A two-helix minibinder on the copper chaperone PCu(A)C: study questions

The surface to study is a patch of beta strands with loops at its edges, and a small protein of two helices lies across it. It belongs to the copper chaperone PCu(A)C from Streptomyces. Nobody has measured how tightly any of these designs bind: the structures and the outcomes alike are computed predictions.

Target sequence: MDSASTDRPAGAARRWRPAASAARPTLVPVGAGVLSLVLLSGYTATGAAGEPPARIEVVDARVDWPGHREATAAFFDIRNTGGSDDTLESVDSPALGITVLGRRSGSGRDARMRPTGPVEVPAQGRLRMTRDTLDVMILDPPALKPGQRVPFTLWFRDSGPIRVTAVTAGPGRTGP

Starting binder sequence: DDEERRERRERRAAILELIETLMEVLHFMAKQLAEAERSGGDPERARANREKIRRAMKLLAKLMKELQ

Predicted complex (target, then binder):
Amino acid sequence: MDSASTDRPAGAARRWRPAASAARPTLVPVGAGVLSLVLLSGYTATGAAGEPPARIEVVDARVDWPGHREATAAFFDIRNTGGSDDTLESVDSPALGITVLGRRSGSGRDARMRPTGPVEVPAQGRLRMTRDTLDVMILDPPALKPGQRVPFTLWFRDSGPIRVTAVTAGPGRTGP
Amino acid sequence: DDEERRERRERRAAILELIETLMEVLHFMAKQLAEAERSGGDPERARANREKIRRAMKLLAKLMKELQ
Repeated sequence: MDSASTDRPAGAARRWRPAASAARPTLVPVGAGVLSLVLLSGYTATGAAGEPPARIEVVDARVDWPGHREATAAFFDIRNTGGSDDTLESVDSPALGITVLGRRSGSGRDARMRPTGPVEVPAQGRLRMTRDTLDVMILDPPALKPGQRVPFTLWFRDSGPIRVTAVTAGPGRTGP
Repeated sequence: DDEERRERRERRAAILELIETLMEVLHFMAKQLAEAERSGGDPERARANREKIRRAMKLLAKLMKELQ
């Protein structure tokens, strides 16, 4: 008559099945979290993996008039309205001779324009060349007249070649 | 005569300054071409870059002659 089946009331304790119920409320938030991550990952994979490409626009282009000098410079104002960065790697104008990107470097008496490597044009950003920052160095320019139009090709890493026409600035107009 | 000598000195100084700049530019372009060849760059751009270097070397030779 020894029914130590008082453990059978453990079957009555089987209403602990609410543990399954408690786990179900937990599973619902976890399921929502997992679904959200999948949607974000899918969104990222479809949108971010294909970030909108760079969109390069050259909004200003000028050449400083060399006069009788053996060197001058060109300055470009470049806007990137796209979603990806791009990089300006080189600037060419076969009619002008030798062109190379230059960056102001050094300090005090040693400050000068020196050849530089590729220059970034950030997404939704701008690259504006000025006498104090960046130019295109031009060595041995032909005789240029104020107002003369000069063709250039700007080589971008992702956007490729972009052809622009620069206007030769006259003396005294090199400095806004 | 004195004016002619001054002009000659100024021209010679300008040529020497241009030679110095051109040598720096040549050094830079040669480094850039070497890097592009290691990276497997565009053959058309490589050809254009070599032509630019050739023109710069030709200019250098011309300027060196003008100093004689």

On the target, the strands offer a mixed surface. Glu89 and Asp92 are acidic, Arg112, Arg114 and Arg163 are basic, and Val100, Ile98, Leu139 and Trp155 are largely nonpolar. Glu70, Gly97, Thr116 and Asp140 sit in loops.

On the starting binder, helix 1 places Leu18 against Glu70, Val25 against Val100 and Leu139, and Phe28 against Val100 and the Pro115 to Gly117 stretch, while Glu24 pairs with Arg114. Helix 2 sets Arg45 beside Glu89 and Trp155, Lys52 beside Asp92, Arg55 over Gly97, Ala56 on Ile98 and Leu59 on Asp140. This design is the first current lead. Try to answer each question before reading on.

1. Does the swap Arg55→Ile, in helix 2 of the binder, weaken the interaction between the binder and the target?
Prediction: No, the interaction is essentially unaffected, and the current lead stays. Arg55 hydrogen-bonds to the backbone of the target's Pro94 and rests on Gly97. Ile55 gives up that hydrogen bond but keeps Gly97 and adds Ile98. Perhaps the new nonpolar contact makes up for the lost polar one.

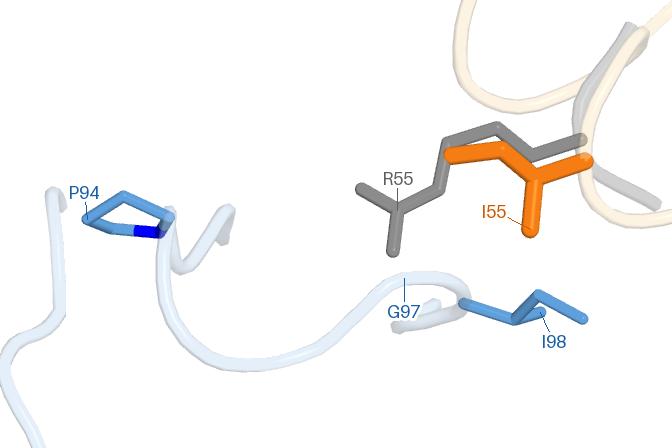
Close-up of Arg55→Ile, with the old side chain gray, the new one orange and the target's Pro94, Gly97 and Ile98 blue. In every panel, a dashed line is a polar contact in that particular model; the text goes by what most predictions agree on, which may be fewer bonds.

2. How would you characterise the impact of Leu22→Gln + Glu24→Arg + Arg45→His + Leu59→Asp on the bound state?
Prediction: The bound state is destabilised, so the current lead stays. In helix 1, Gln22 now touches Ile98, but Arg24 loses the salt bridge to the target's Arg114. In helix 2, His45 still reaches Glu89, Ser90 and Trp155, while Asp59 sits close to the target's Asp140. Like charges at positions 24 and 59 are a plausible cause, though four swaps made together cannot be separated.

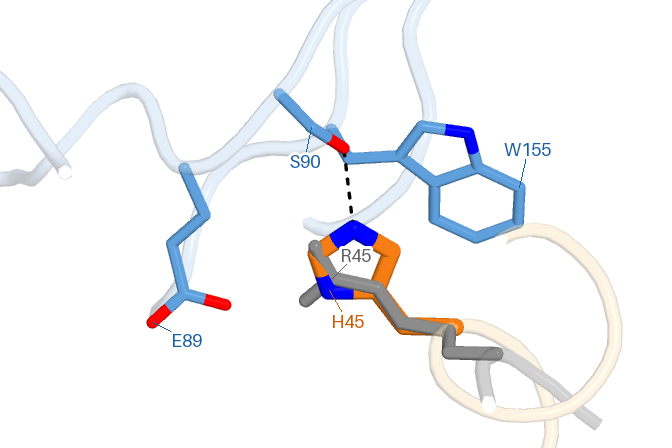
Close-up of Arg45→His with the target's Glu89, Ser90 and Trp155.

3. Would the Leu18→Phe variant, altered in helix 1, be preferred over the current lead for engaging the target?
Prediction: Yes, it is expected to bind far better, and it becomes the current lead. Leu18 touches only the target's Glu70. Phe18 keeps that contact and also reaches Leu139 on a neighbouring strand. The likely reason is size: a larger nonpolar side chain covers more of the nonpolar surface here. As the only swap in this step, it can be credited with the gain.

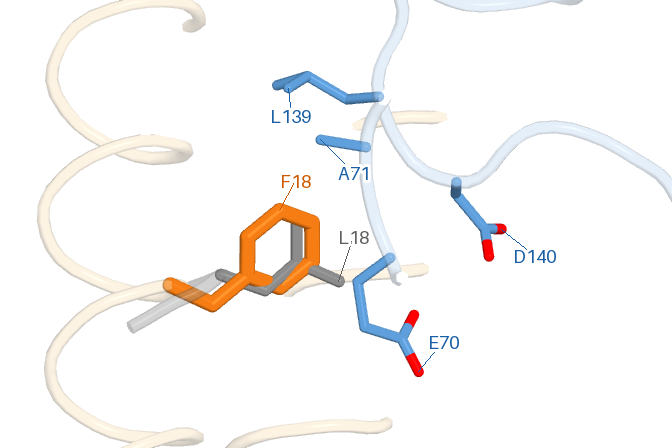
Close-up of Leu18→Phe with the target's Glu70, Ala71, Leu139 and Asp140.

4. Is binding to the target diminished in the Asp1→His variant, changed at the very start of the binder?
Prediction: No, it is undiminished, and the current lead stays. Neither Asp1 nor His1 has a lasting contact with the target, so little change is to be expected. The model does lose a salt bridge between the binder's Glu20 and the target's Arg112, with no visible penalty.

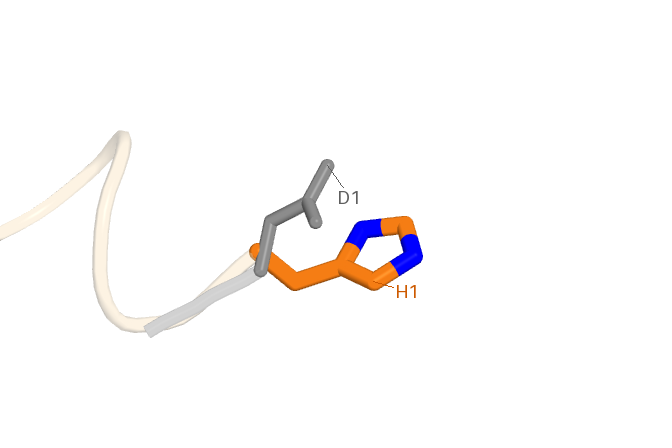
Close-up of Asp1→His, where no target residue is close enough to be drawn.

5. Does Phe28→Ser, in helix 1, weaken the interaction between the binder and the target?
Prediction: No, the interaction is essentially unaffected; the current lead stays. Phe28 spreads over the target's Val100, Pro115, Thr116 and Gly117, whereas the small, polar Ser28 keeps only Pro115. Losing so much contact might be expected to cost something, and the contacts do not explain why it doesn't.

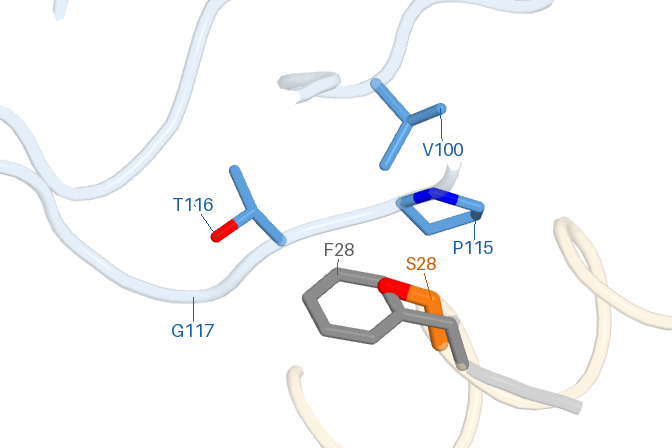
Close-up of Phe28→Ser with the target's Val100, Pro115, Thr116 and Gly117.

6. How would you characterise the impact of Ala48→Gln, in helix 2, on the bound state?
Prediction: The bound state is unaltered, and the current lead stays. Both Ala48 and the longer, polar Gln48 lie against the target's Asp92. Elsewhere, the binder's Glu44 loses its salt bridge to the target's Arg163, apparently without a net cost.

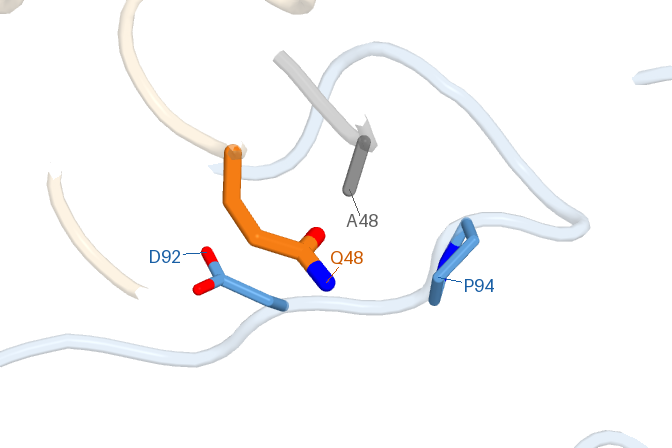
Close-up of Ala48→Gln with the target's Asp92 and Pro94.

7. Would the Glu20→Gly + His27→Ala + Ala36→Gln + Gly41→Ala variant be preferred over the current lead for engaging the target?
Prediction: No; neither is expected to bind better, and the current lead stays. Only Glu20, in helix 1, has a target contact to lose, its salt bridge to Arg112. Positions 27 and 36 in helix 1 and 41 in the loop touch nothing before or after. Asp42 of the binder also leaves Trp155. The charge pair at Glu20 therefore looks dispensable, unless another swap is hiding its loss.

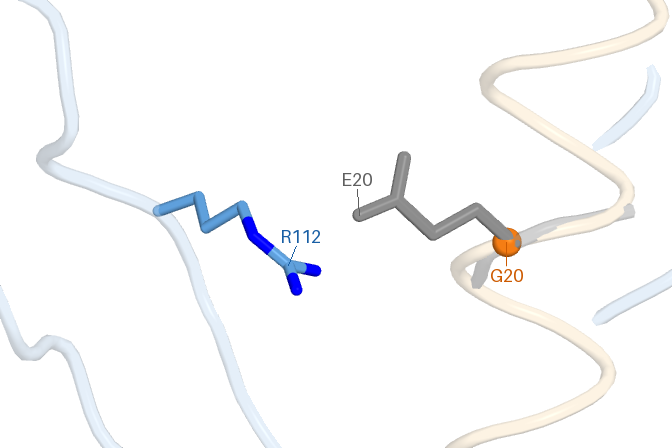
Close-up of Glu20→Gly with the target's Arg112.

8. Is binding to the target diminished in the Thr21→Val variant, altered in helix 1?
Prediction: No, it is undiminished, and the current lead stays. Thr21 and Val21 both just graze the target's Met137 and Leu139. The two side chains are similar in size, which fits the flat result. The Glu20 to Arg112 salt bridge disappears here as well.

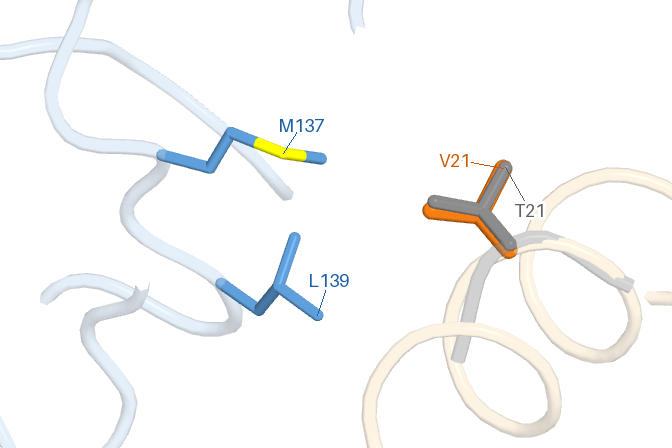
Close-up of Thr21→Val with the target's Met137 and Leu139.

9. Does Lys52→Tyr, in helix 2, weaken the interaction between the binder and the target?
Prediction: Yes, it weakens the interaction severely, and the current lead stays. Lys52 forms a salt bridge with the target's Asp92 and hydrogen bonds to Thr99 and to the backbone of Val91 and Thr99. Tyr52 keeps a hydrogen bond to Thr99 and gains Ile98, but it has no positive charge to offer Asp92, which is the probable reason. Binder residues Asp42 and Glu44 also lose their contacts with Trp155, and Glu44 its salt bridge to Arg163.

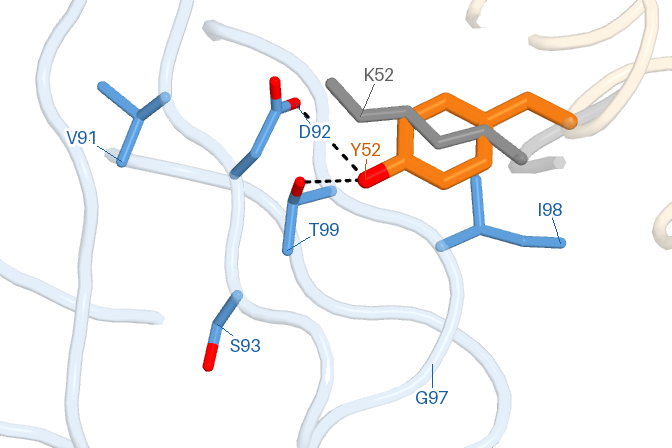
Close-up of Lys52→Tyr with the target's Val91, Asp92, Ser93, Gly97, Ile98 and Thr99.

10. How would you characterise the impact of Phe18→Gly + Glu20→Asp + Phe28→Tyr + Lys52→His on the bound state?
Prediction: The bound state is strongly destabilised; the current lead stays. Gly18 has no side chain to cover Glu70 and Leu139, and His52 keeps only a touch on Asp92, without the salt bridge or hydrogen bonds. Tyr28 holds most of the old Phe28 surface. Glu17 of the binder picks up Arg112 as Asp20 lets it go. Losses at 18 and 52 are the likeliest causes, but the step cannot divide the blame.

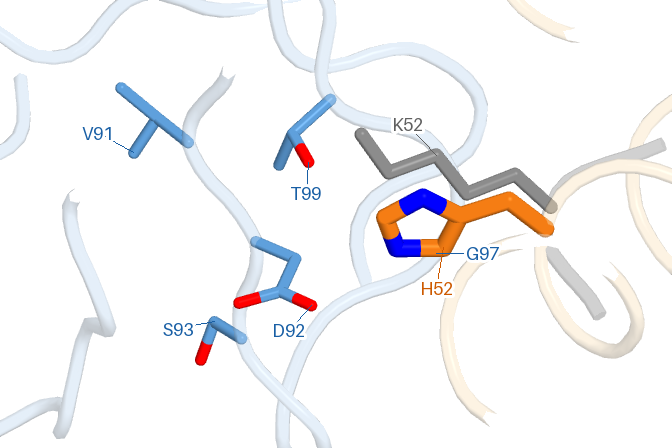
Close-up of Lys52→His with the target's Val91, Asp92, Ser93, Gly97 and Thr99.

11. Would the Leu22→Ala + Asp42→Gly + Glu44→Ala + Arg45→Lys variant be preferred over the current lead for engaging the target?
Prediction: No, the current lead is expected to bind far better, and it stays. Ala22 grazes Leu139 just as Leu22 does. Gly42, in the loop, and Ala44, at the start of helix 2, give up most of their hold on Trp155, and the salt bridge from Glu44 to Arg163 goes too. Lys45 keeps its charge pair with Glu89 but leaves Trp155. Shared loss of cover over that tryptophan may be the reason.

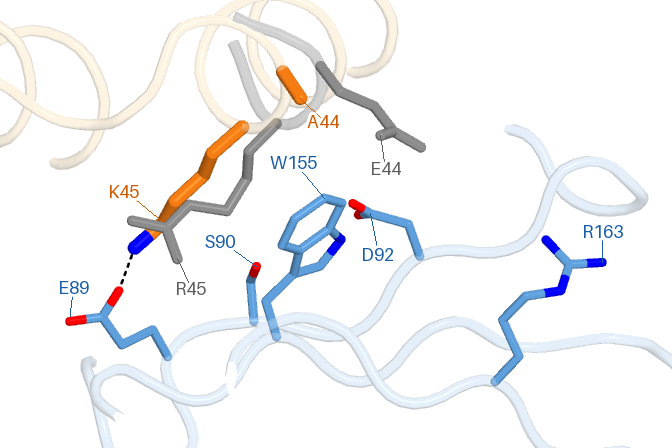
Close-up of Arg45→Lys and Glu44→Ala with the target's Glu89, Ser90, Asp92, Trp155 and Arg163.

12. Is binding to the target diminished in the Asp42→Ala variant, altered in the loop between the helices?
Prediction: No, it is undiminished, and the current lead stays. Asp42 lies against the target's Trp155, and the smaller Ala42 does not reach it. The Glu20 to Arg112 salt bridge is lost too. Neither contact seems essential by itself.

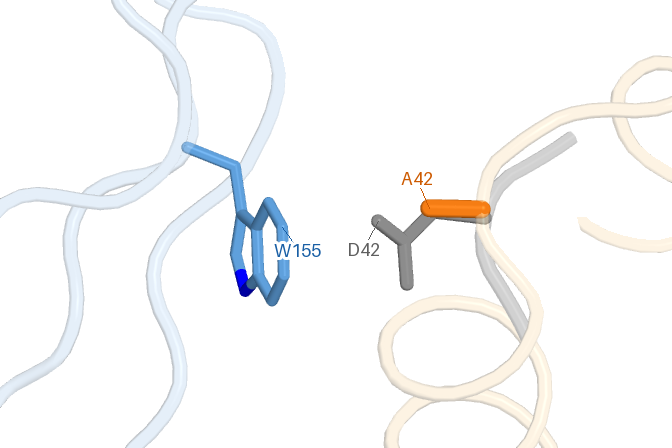
Close-up of Asp42→Ala with the target's Trp155.

13. Does Leu59→Phe, towards the end of helix 2, weaken the interaction between the binder and the target?
Prediction: Yes, it weakens the interaction, and the current lead stays. Leu59 touches only Asp140; Phe59 touches Asp140, Glu70 and Ile98. More contact does not help here. One possible reason is that the binder's Glu66 now lies near the target's Glu70, setting two negative charges close together.

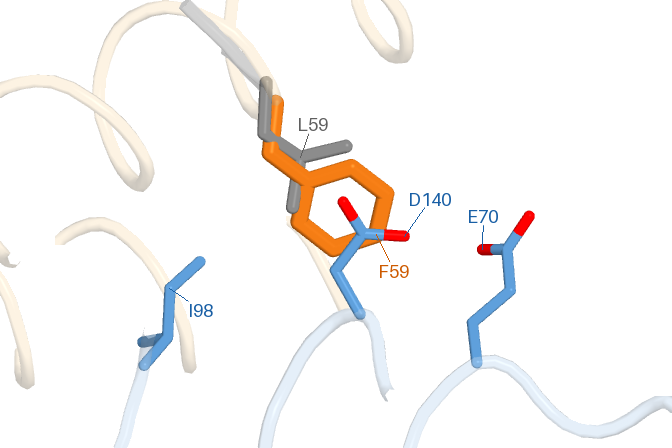
Close-up of Leu59→Phe with the target's Glu70, Ile98 and Asp140.

14. How would you characterise the impact of Leu22→Phe + Gln32→Phe + Arg45→Met + Ala56→Lys on the bound state?
Prediction: The bound state is strongly destabilised, and the current lead stays. The model does not settle on a trustworthy placement for this variant, so its new contacts cannot be read. In the lead, Arg45 pairs with Glu89 and covers Trp155, while Leu22, Gln32 and Ala56 make only light contact. Met45 cannot form that charge pair, which may contribute, but the four swaps remain entangled.

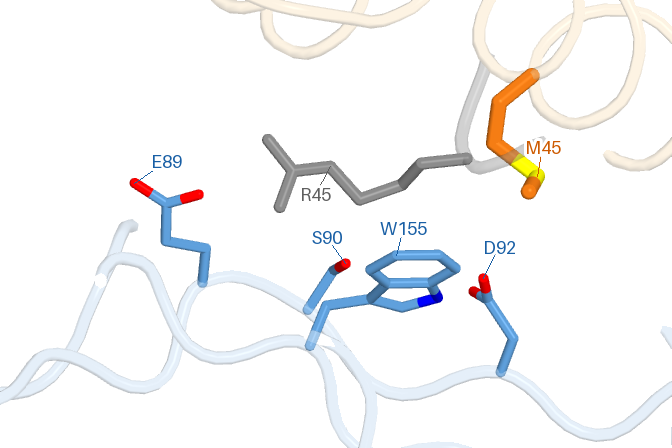
Close-up of Arg45→Met, with the variant laid onto the earlier design's pose, and the target's Glu89, Ser90, Asp92 and Trp155.

15. Would the Arg45→Asn variant, altered in helix 2, be preferred over the current lead for engaging the target?
Prediction: No; neither is expected to bind better, and the current lead stays. Asn45 loses the salt bridge to Glu89 but stays against Trp155 and hydrogen-bonds to Ser90. That polar replacement may offset the missing charge pair.

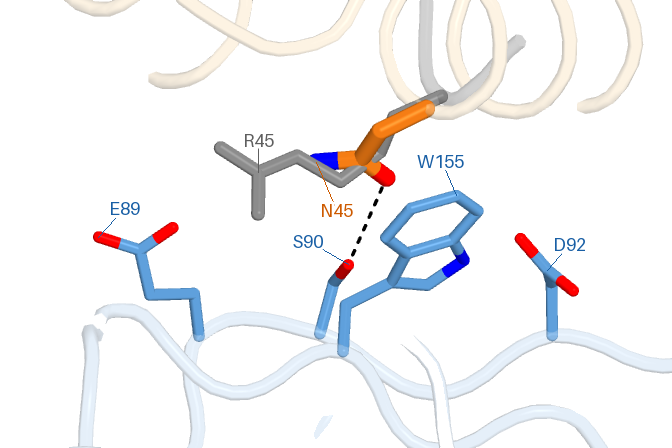
Close-up of Arg45→Asn with the target's Glu89, Ser90, Asp92 and Trp155.

16. Is binding to the target diminished in the Ser39→Lys + Asp42→Pro + Ala46→Ile + Arg55→Leu variant?
Prediction: No; it is enhanced, and this variant becomes the current lead. Pro42, in the loop, still covers Trp155. Leu55, in helix 2, drops the hydrogen bond to the backbone of Pro94 but stays on Gly97 and Ile98. Positions 39 and 46 have no steady target contact before or after. The contacts do not show where the gain comes from, and it belongs to the four swaps together.

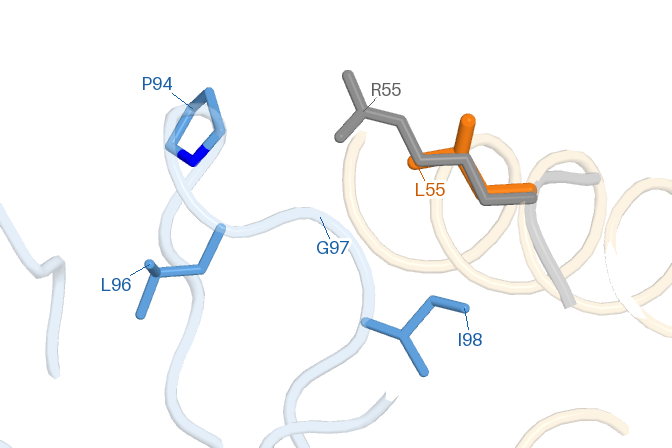
Close-up of Arg55→Leu with the target's Pro94, Leu96, Gly97 and Ile98.

17. Does Thr21→Val + Glu44→Tyr + Ala48→Leu + Leu59→Ile weaken the interaction between the binder and the target?
Prediction: Yes, it weakens the interaction, and the current lead stays. Tyr44 still covers Trp155 but, being uncharged, cannot keep the salt bridge to Arg163. Leu48 only grazes Asp92, and Ile59 stays on Asp140. The binder also loses hydrogen bonds from Gln32 to the backbone of Glu89 and from Arg45 to Ser90, and Pro42 leaves Trp155. The damage is spread out, so no single swap can be blamed.

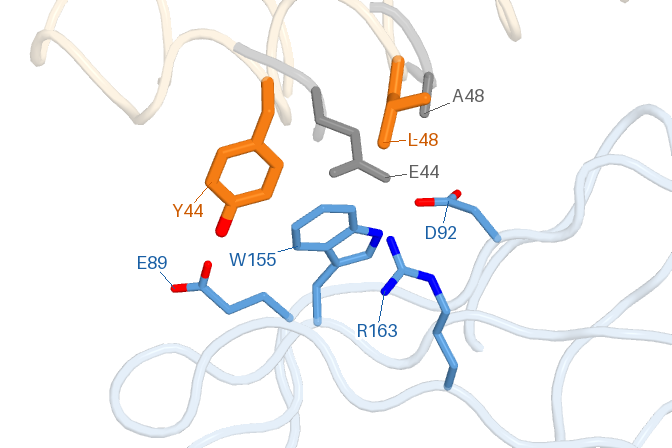
Close-up of Glu44→Tyr and Ala48→Leu with the target's Glu89, Asp92, Trp155 and Arg163.

18. How would you characterise the impact of Leu22→Ala + Ala48→Val + Leu55→Arg + Ala56→Met on the bound state?
Prediction: The bound state is destabilised, and the current lead stays. The swapped positions keep their contacts, and Met56 even gains a firmer hold on Ile98 and Leu139. The losses lie elsewhere: Glu24 leaves Arg114, Gln32 its hydrogen bond to the backbone of Glu89, and Glu44 its salt bridge to Arg163. Glu66 also nears the target's Glu70. A slightly shifted fit could account for this, but that is only an inference.

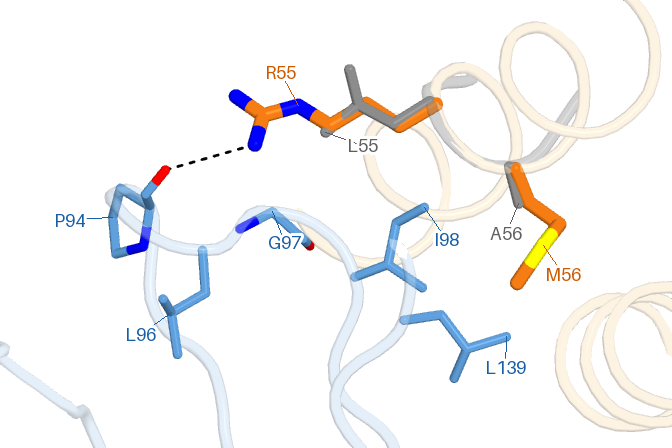
Close-up of Leu55→Arg and Ala56→Met with the target's Pro94, Leu96, Gly97, Ile98 and Leu139.

The overall best is the lead from step 16, which carries Leu18→Phe, Ser39→Lys, Asp42→Pro, Ala46→Ile and Arg55→Leu. It is predicted to bind far better than the starting design.

Final binder sequence: DDEERRERRERRAAILEFIETLMEVLHFMAKQLAEAERKGGPPERIRANREKIRLAMKLLAKLMKELQ

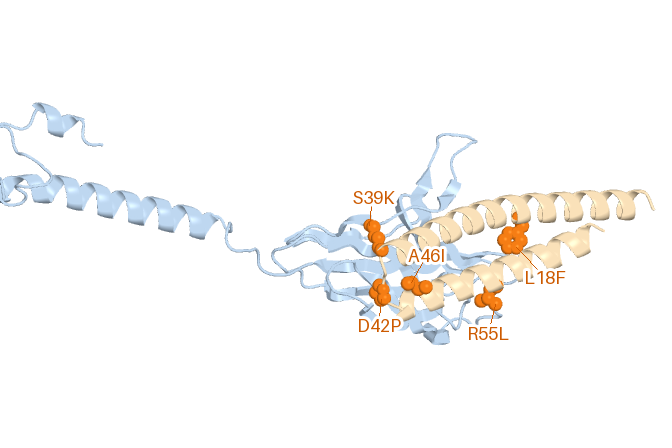
The whole final complex, with the target pale blue, the binder pale orange and the side chains that differ from the start shown as orange spheres.

What does this target want from a binder? The predictions favor a large aromatic side chain at position 18, lying over Glu70 and Leu139; this is the clearest single gain. They favor lysine at 52, where a positive charge meets Asp92 and hydrogen bonds reach the strand backbone. Tyrosine alone fails badly there, and histidine appears only in a failing group.

Around Trp155, cover from positions 42, 44 and 45 seems worth keeping as a set. Single changes at 42 and 45 are tolerated, but the group that thins this cover fares far worse. At 55, a nonpolar side chain over Gly97 and Ile98 is at least as acceptable as arginine, though leucine's own share of the gain is unknown. At 59, leucine is the safest choice on Asp140: phenylalanine does worse alone, and aspartate and isoleucine appear only in losing groups.

Other contacts look less demanding. The salt bridge from Glu20 to Arg112 is lost repeatedly without clear harm, and Phe28 can become serine at no predicted cost. What the predictions advise against is removing the positive charge at 52 and, with less certainty, placing acidic side chains near Glu70 or Asp140 or a basic one near Arg114. Nor is added contact a sure sign of improvement, as Phe59 shows.